The target is an ABC transporter ATPase, possibly a single domain of it, from a Crocinitomicaceae bacterium.

Target sequence: MIFKDFLPHSRIWLFISESPIENEKQLEIQHNFSNFSNKWKSHGEKLNGVLKIAYDKLIVIGVKQQNLCGRSVDGLMRFVRELDENVQLDLLNRNRLGYLVDGTLSTFHFNQIELLAKDGRINDNTLITNNFIQTNDQELFVSLSHSPFGTAVFS

Starting binder: MRAENLSREERRRARRRIRRLKFSIEYLERMLREQGRSEDNRRKIELARDVIKFLEKLERRLE

Here is the predicted structure of the unmutated complex.
Amino acid sequence: MIFKDFLPHSRIWLFISESPIENEKQLEIQHNFSNFSNKWKSHGEKLNGVLKIAYDKLIVIGVKQQNLCGRSVDGLMRFVRELDENVQLDLLNRNRLGYLVDGTLSTFHFNQIELLAKDGRINDNTLITNNFIQTNDQELFVSLSHSPFGTAVFS
Amino acid sequence: MRAENLSREERRRARRRIRRLKFSIEYLERMLREQGRSEDNRRKIELARDVIKFLEKLERRLE
């Protein structure tokens, strides 16, 4: 469970910063999310949202409630877009992935996988970010071999 | 592992794996489209399409 107090199928969103998020920016992000979360509703009912920052680059957002309407999801996406305009971390880049080596998260575009593998920087066992994550019971990271990109190392 | 160094059987096995992965991603794309037209779903659908194109390129290199 990414958030232990939430249900297995609670919704999860993952955003990946281009650069490490400085401590001051991390506090700003938490503050801005707190303000958003206090007004975040679905069908007139307040949602219980949490934001976690991991490896200085991952923004992980969860919501306790399961029955989000599309308007509520669009509200979260608007929040992230407005946040990104202020902090300029390129959070909405859909093609940014991360790989984890010795506790350090490095970012890449998925079309760089062949080069990274050739240079020995990643292999089948390297953990990469789960960019298709949807729910609390999924993992933030999967091995390259268990991801859609696992066949790229054949090249 | 380079395609030039793979046997015919290894290349066929790799292409078959790519087709299974592509089918799985296409299924995920369909599920996301059925969930509705949120901006979050659109981002994931676009990523899925880009991944499918990547897999197709890789598959052609193994022919």

All structures and changes in binding here are computed predictions, not measurements.

## Variant 1: the loop between the helices

Q: Binder loop residue Glu39 touches target Met77, forms a salt bridge with Arg81 and hydrogen-bonds through its backbone to Asp74. Would E39G strengthen the grip?

A: Yes, predicted binding strengthens, and this becomes the incumbent, our best so far. Gly39 only grazes Met77, but binder Lys44 and Val51 gain packing on target Phe132 and Phe110. A more flexible loop may let the second helix settle against these rings.

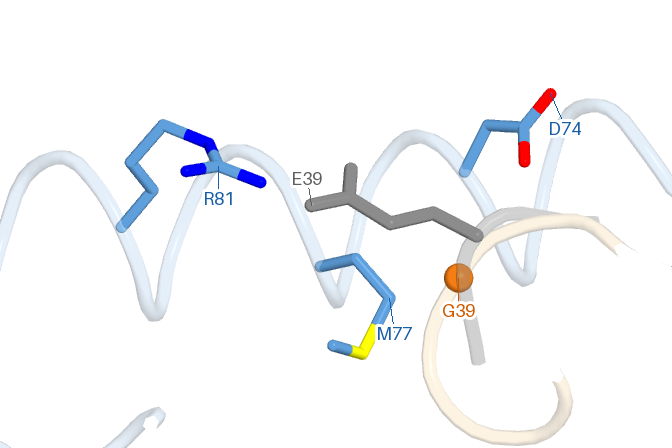
E39G near target Asp74, Met77 and Arg81, with the old side chain gray, the new one orange and target residues blue. Each close-up shows one of several predicted models, with close polar atoms joined by dashes; the text follows the consensus of the predictions, so the two can differ.

## Variant 2: positions 3, 46, 51 and 55

Q: Binder Glu46 pairs with target Arg94, Val51 rests on Phe110 and Phe149, and Ala3 and Leu55 have no steady partners. Would binding be better or worse after A3I, E46G, V51A and L55F?

A: Better, by prediction, and all four carry forward. Phe55 reaches target Pro148, Ala51 keeps Phe149, and binder Asp50 gains a hydrogen bond to target Asn95. Gly46 gives up the salt bridge, and Ile3 finds no partner. The new contacts may outweigh the losses, but no single mutation can take credit.

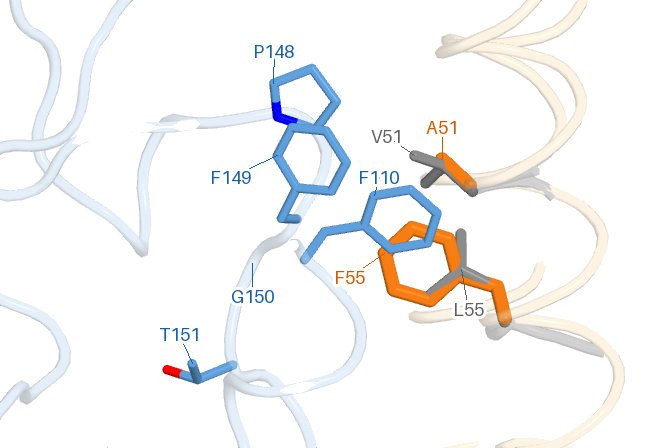
V51A and L55F near target Phe110, Pro148 and Phe149.

## Variant 3: positions 25, 41, 43 and 44

Q: Binder Ile25 touches target Pro148, and Asn41 brushes Gln134. Arg43 lies against Phe15, Leu92 and Arg94 and bonds to Leu14's backbone, while Lys44 rests on Phe132 and bonds to Ile133's backbone. If we introduce I25F, N41Y, R43E and K44Y, should we expect improvement?

A: No, expect a steep decline, so the incumbent stays. The variant cannot be placed reliably on the target. Losing two long, hydrogen-bonding side chains is a plausible cause, as is crowding from the added rings.

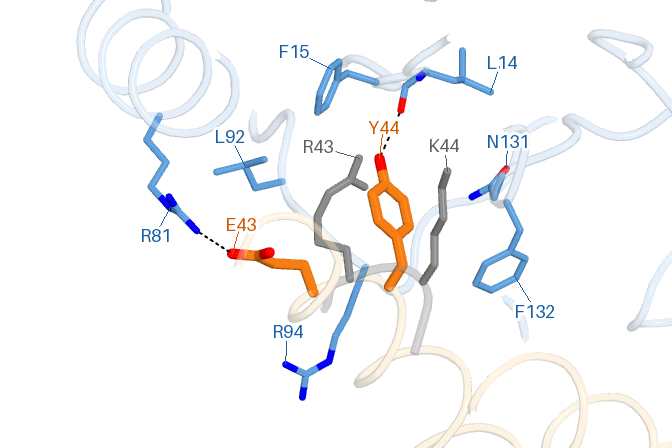
K44Y and R43E near target Phe15, Leu92, Arg94 and Phe132.

## Variant 4: positions 17, 40, 44 and 50

Q: Binder Arg17 bonds to target Ala152's backbone, Asp40 touches Trp13 and Met77, and Lys44 lies on Phe132, near the like-charged Arg11. Asp50 engages Arg94, Asn95 and Phe110. Would R17Y, D40W, K44D and D50E tighten the hold?

A: No, the predicted hold is far weaker, and none is kept. No trustworthy complex emerges. Making position 44 negative might seem to suit target Arg11, but any such benefit fails to rescue this combination.

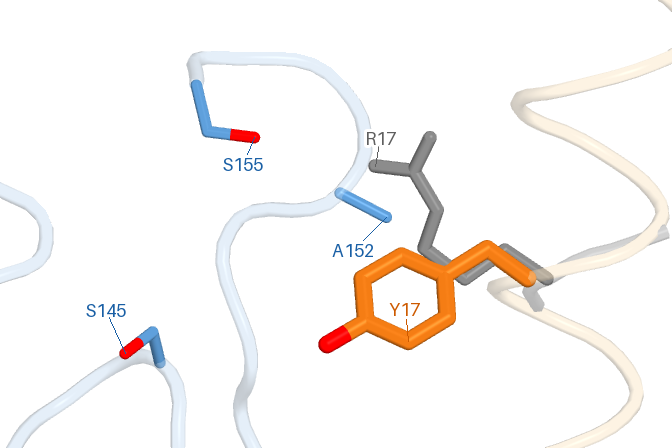
R17Y near target Ser145, Ala152 and Ser155, with the variant laid onto the earlier pose.

## Variant 5: positions 44 and 47

Q: Binder Lys44 contacts target Phe132 and Ile133, while Leu47 nestles among Phe110, Asn131, Phe132 and Phe149. Is binding better or worse after K44L and L47M?

A: Much worse, apparently, and the incumbent stands. In the model, Leu44 only skims the surface and cannot hydrogen-bond through its side chain. Met47 reaches target Arg94 but leaves Phe110 and Phe149, and binder Asp50 loses its bond to target Asn95. Either mutation could be responsible, so simply being hydrophobic seems insufficient here.

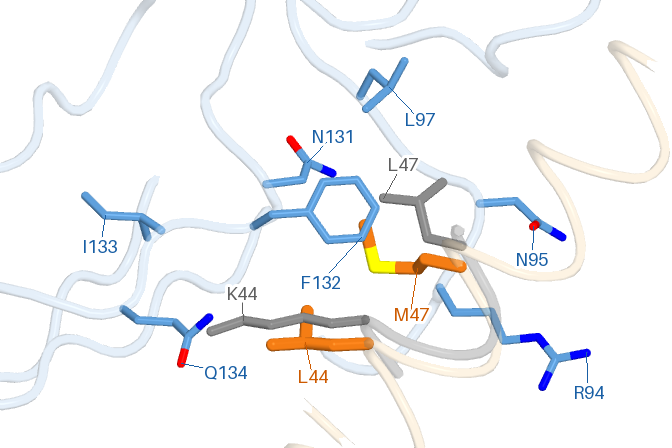
L47M and K44L near target Arg94, Asn131, Phe132 and Ile133.

## Variant 6: positions 40, 44, 46 and 53

Q: Binder Asp40 touches target Trp13 and Met77, Lys44 holds Phe132 and Ile133, Gly46 grazes Arg94, and Lys53 has no regular partner. Should we expect gains from D40S, K44L, G46D and K53E?

A: No, expect a large decline, and we discard them. The binding arrangement becomes uncertain. Replacing Lys44 is a recurring suspect, though it has never changed alone.

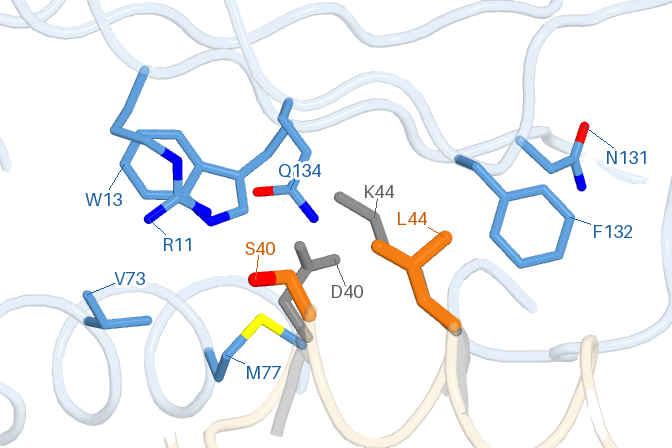
K44L and D40S near target Trp13, Met77 and Phe132, with the variant laid onto the earlier pose.

## Variant 7: the first helix

Q: Binder Leu21 now lacks a steady contact, and Leu28 lies on target Phe132. Would L21G and L28K strengthen the grip?

A: Yes, the computed grip strengthens, giving a new incumbent. Lys28 still packs on Phe132, as lysine's long hydrocarbon stem allows. Gly21 lightly touches target Pro148 and Thr151, and binder Ile3 reaches target Phe154. Removing bulk may let the helix sit closer, although these contacts explain the gain only weakly.

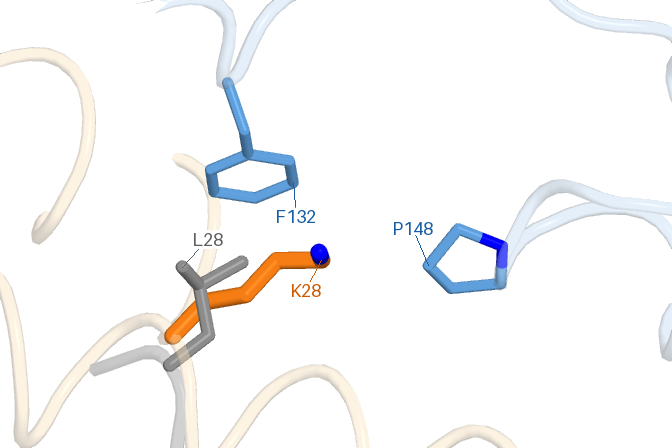
L28K near target Phe132 and Pro148.

## Variant 8: positions 28, 38, 44 and 50

Q: Binder Lys28 and Lys44 both lean on target Phe132, Ser38 brushes Asp74, and Asp50 bonds to Arg94 and Asn95. Would binding be better or worse with K28L, S38T, K44F and D50E?

A: Far worse, by prediction, so nothing carries forward. With no dependable model of the complex, the cause is unclear. Glutamate preserves the charge at position 50 but reaches farther, which could disturb closely spaced polar bonds.

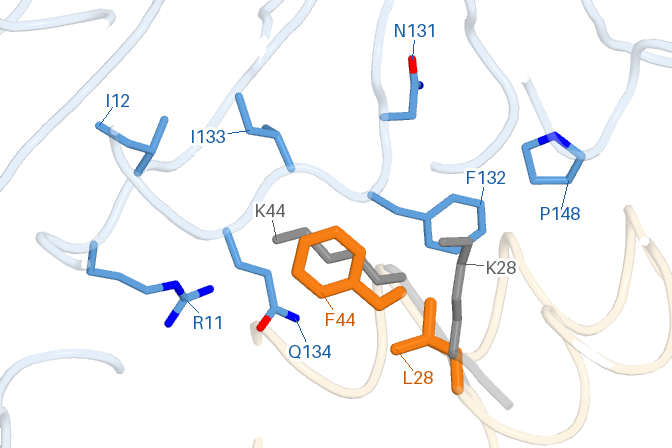
K44F and K28L near target Phe132, Ile133 and Pro148.

## Variant 9: position 55

Q: Binder Phe55 packs against target Pro148 and Phe149. If we introduce F55Q, should the binder improve?

A: No, expect a decline, and Phe55 stays. Gln55 hydrogen-bonds to Pro148's backbone, but the packing disappears, and binder Arg43 loses its bond to target Leu14. A polar bond is probably poor compensation for covering these nonpolar rings.

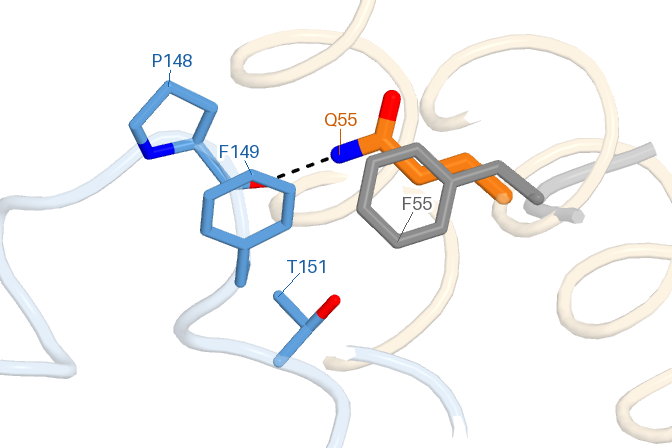
F55Q near target Pro148, Phe149 and Thr151.

## Variant 10: positions 6, 39, 40 and 54

Q: Binder Leu6 touches target Phe154, Gly39 grazes Asp74 and Met77, Asp40 lies on Trp13 and Met77, and Phe54 meets Phe110 and Asn111. Would L6M, G39L, D40V and F54W strengthen binding?

A: Yes, predicted binding strengthens, and all four join the incumbent. Leu39 packs on target Leu68 and Cys69 and bonds through its backbone to Arg11, which Val40 just brushes. Trp54 extends its reach to Ala152, and Met6 retains Phe154. Broader nonpolar coverage may explain the gain, even though binder Phe55 loses its packing.

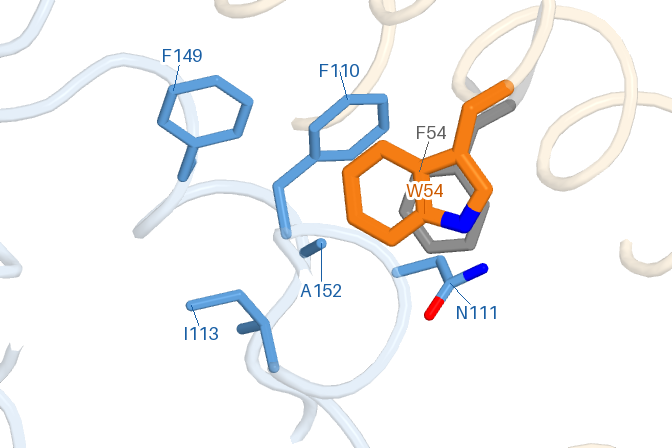
F54W near target Phe110, Asn111 and Ala152.

## Variant 11: positions 14 and 25

Q: Binder Ala14 sits against target Phe154, and Ile25 against Phe132 and Pro148. Is binding better or worse after A14V and I25F?

A: Much worse, apparently, so both are dropped. No convincing bound arrangement is predicted. Each enlarges a side chain already touching the target, which suggests crowding. I25F also appears in the unsuccessful variant 3, but is not isolated in either.

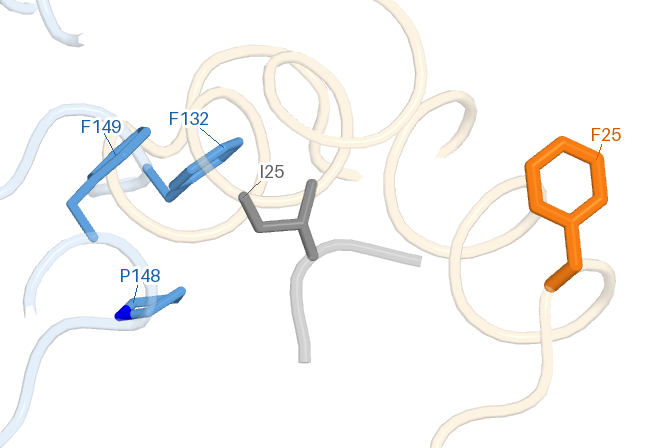
I25F near target Phe132, Pro148 and Phe149, with the variant laid onto the earlier pose.

## Variant 12: positions 6, 21, 39 and 54

Q: Binder Met6 touches target Phe154, Gly21 skims Pro148 and Thr151, Leu39 holds Arg11, Leu68 and Cys69, and Trp54 spans Phe110, Asn111 and Ala152. Should we expect improvement from M6L, G21L, L39R and W54F?

A: No, expect a sharp decline, and the incumbent remains. Arg39 finds no lasting partner, and Phe54 falls short of Ala152. Leu6 keeps Phe154 and Leu21 gains target Phe149 and Gly150, but these seemingly cannot offset the lost loop anchor and smaller ring.

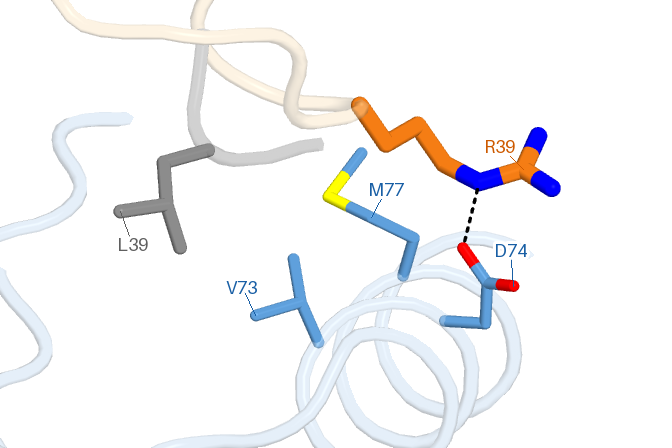
L39R near target Val73, Asp74 and Met77, with the old binder laid onto the new pose.

## Variant 13: positions 2, 39, 43 and 58

Q: Binder Arg2 lies near the like-charged target Lys118, Leu39 packs on Leu68 and Cys69, and Leu58 brushes Glu114 and Ala152. Arg43 rests among Phe15, Met77, Leu92 and Arg94, bonding to Leu91's backbone. Would R2Y, L39I, R43K and L58F firm up the grip?

A: No, the predicted grip weakens greatly, and none is retained. The binder's placement is unreliable, leaving the cause open. Lysine keeps arginine's charge but lacks its flat, hydrogen-bonding tip, which may matter at position 43.

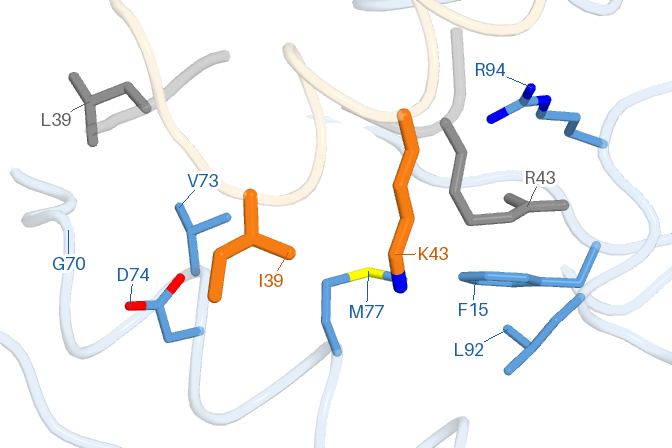
R43K and L39I near target Phe15, Met77, Leu92 and Arg94, with the variant laid onto the earlier pose.

## Variant 14: position 50

Q: Binder Asp50 forms a salt bridge with target Arg94, hydrogen-bonds to Asn95 and touches Phe110. Would binding be better or worse after D50Q?

A: Far worse in the prediction, so Asp50 stays. Gln50 makes no steady contact, and binder Leu39 and Arg43 lose interactions too. Since glutamine is both neutral and longer, and the variants containing glutamate also fare badly, charge and length may both matter.

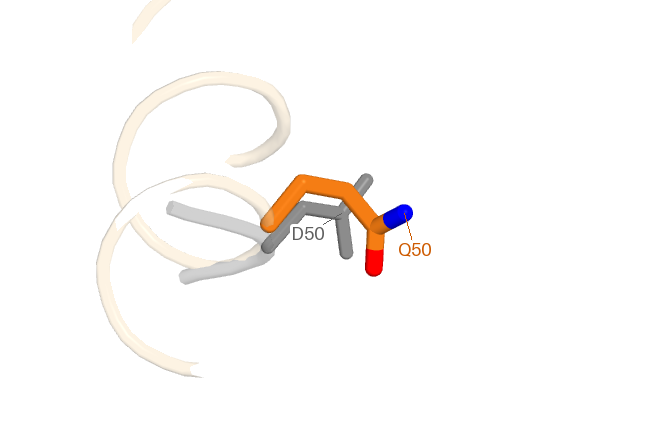
D50Q, with the old binder laid onto the new pose and no target residue near enough to draw.

## Variant 15: positions 35, 47, 50 and 51

Q: Binder Gln35 hydrogen-bonds to target Gln134, Leu47 touches Asn95, Phe110 and Phe132, Asp50 pairs with Arg94, and Ala51 meets Phe110 and Phe149. If we introduce Q35L, L47D, D50H and A51V, should binding improve?

A: No, expect a severe decline, and the incumbent holds. No reliable complex is modelled. Putting a charge among aromatic rings while removing Arg94's acidic partner would plausibly be costly.

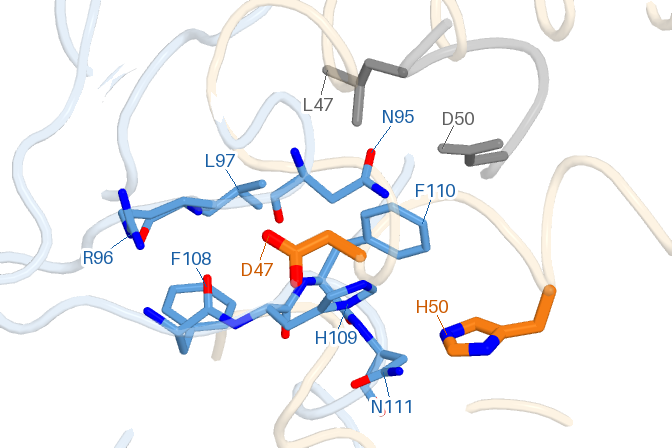
L47D and D50H near target Asn95 and Phe110, with the variant laid onto the earlier pose.

## Variant 16: position 28

Q: Binder Lys28 lies across target Phe132 and Pro148. Would K28E strengthen the hold?

A: No, the predicted hold weakens greatly, and Lys28 stays. Glu28 keeps Phe132 but misses Pro148, and binder Leu39 loses its bond to target Arg11. A shorter stem may bring the charge too near the nonpolar surface, though the contacts only partly explain so large a drop.

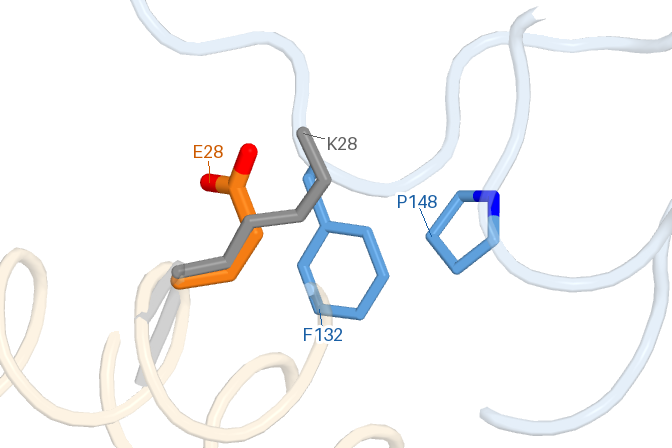
K28E near target Phe132 and Pro148.

## What this target wants

Variant 10 is the overall best, with a confidently modelled interface and predicted binding far better than the start.

Final binder: MRIENMSREERRRARRRIRRGKFSIEYKERMLREQGRSLVNRRKIGLARDAIKWFEKLERRLE

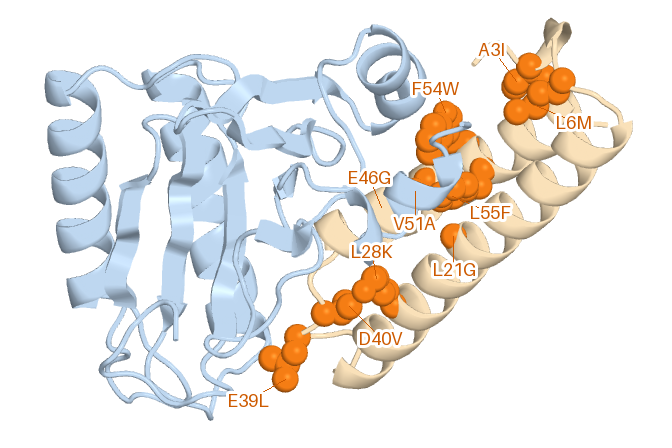
The final complex, with the target pale blue, the binder pale orange and side chains that differ from the start shown as orange spheres.

The predictions favor a fitted nonpolar covering for target Phe110, Phe132, Pro148 and Phe149. Binder Ile25, Leu47, the small Ala51 and the broad Trp54 supply it, along with the long stems of Lys28 and Lys44. At the edges, binder Leu39 rests on target Leu68 and Cys69, while binder Ile3, Met6, Ala14 and Ile18 gather around target Phe154.

They also favor particular polar side chains: a short, acidic Asp50 facing target Arg94 and Asn95, and Arg43 lying among target Phe15, Met77 and Leu92 and bonding to Leu91's backbone. Not every salt bridge is needed, since those from binder positions 39 and 46 are lost in improved variants.

Single mutations argue against glutamine at binder position 50, glutamate at 28 and, in the earlier design tested, glutamine at 55. Combined mutations suggest, less certainly, avoiding extra bulk at 14 and 25, arginine at 39, and replacement of Arg43, Lys44 or Leu47.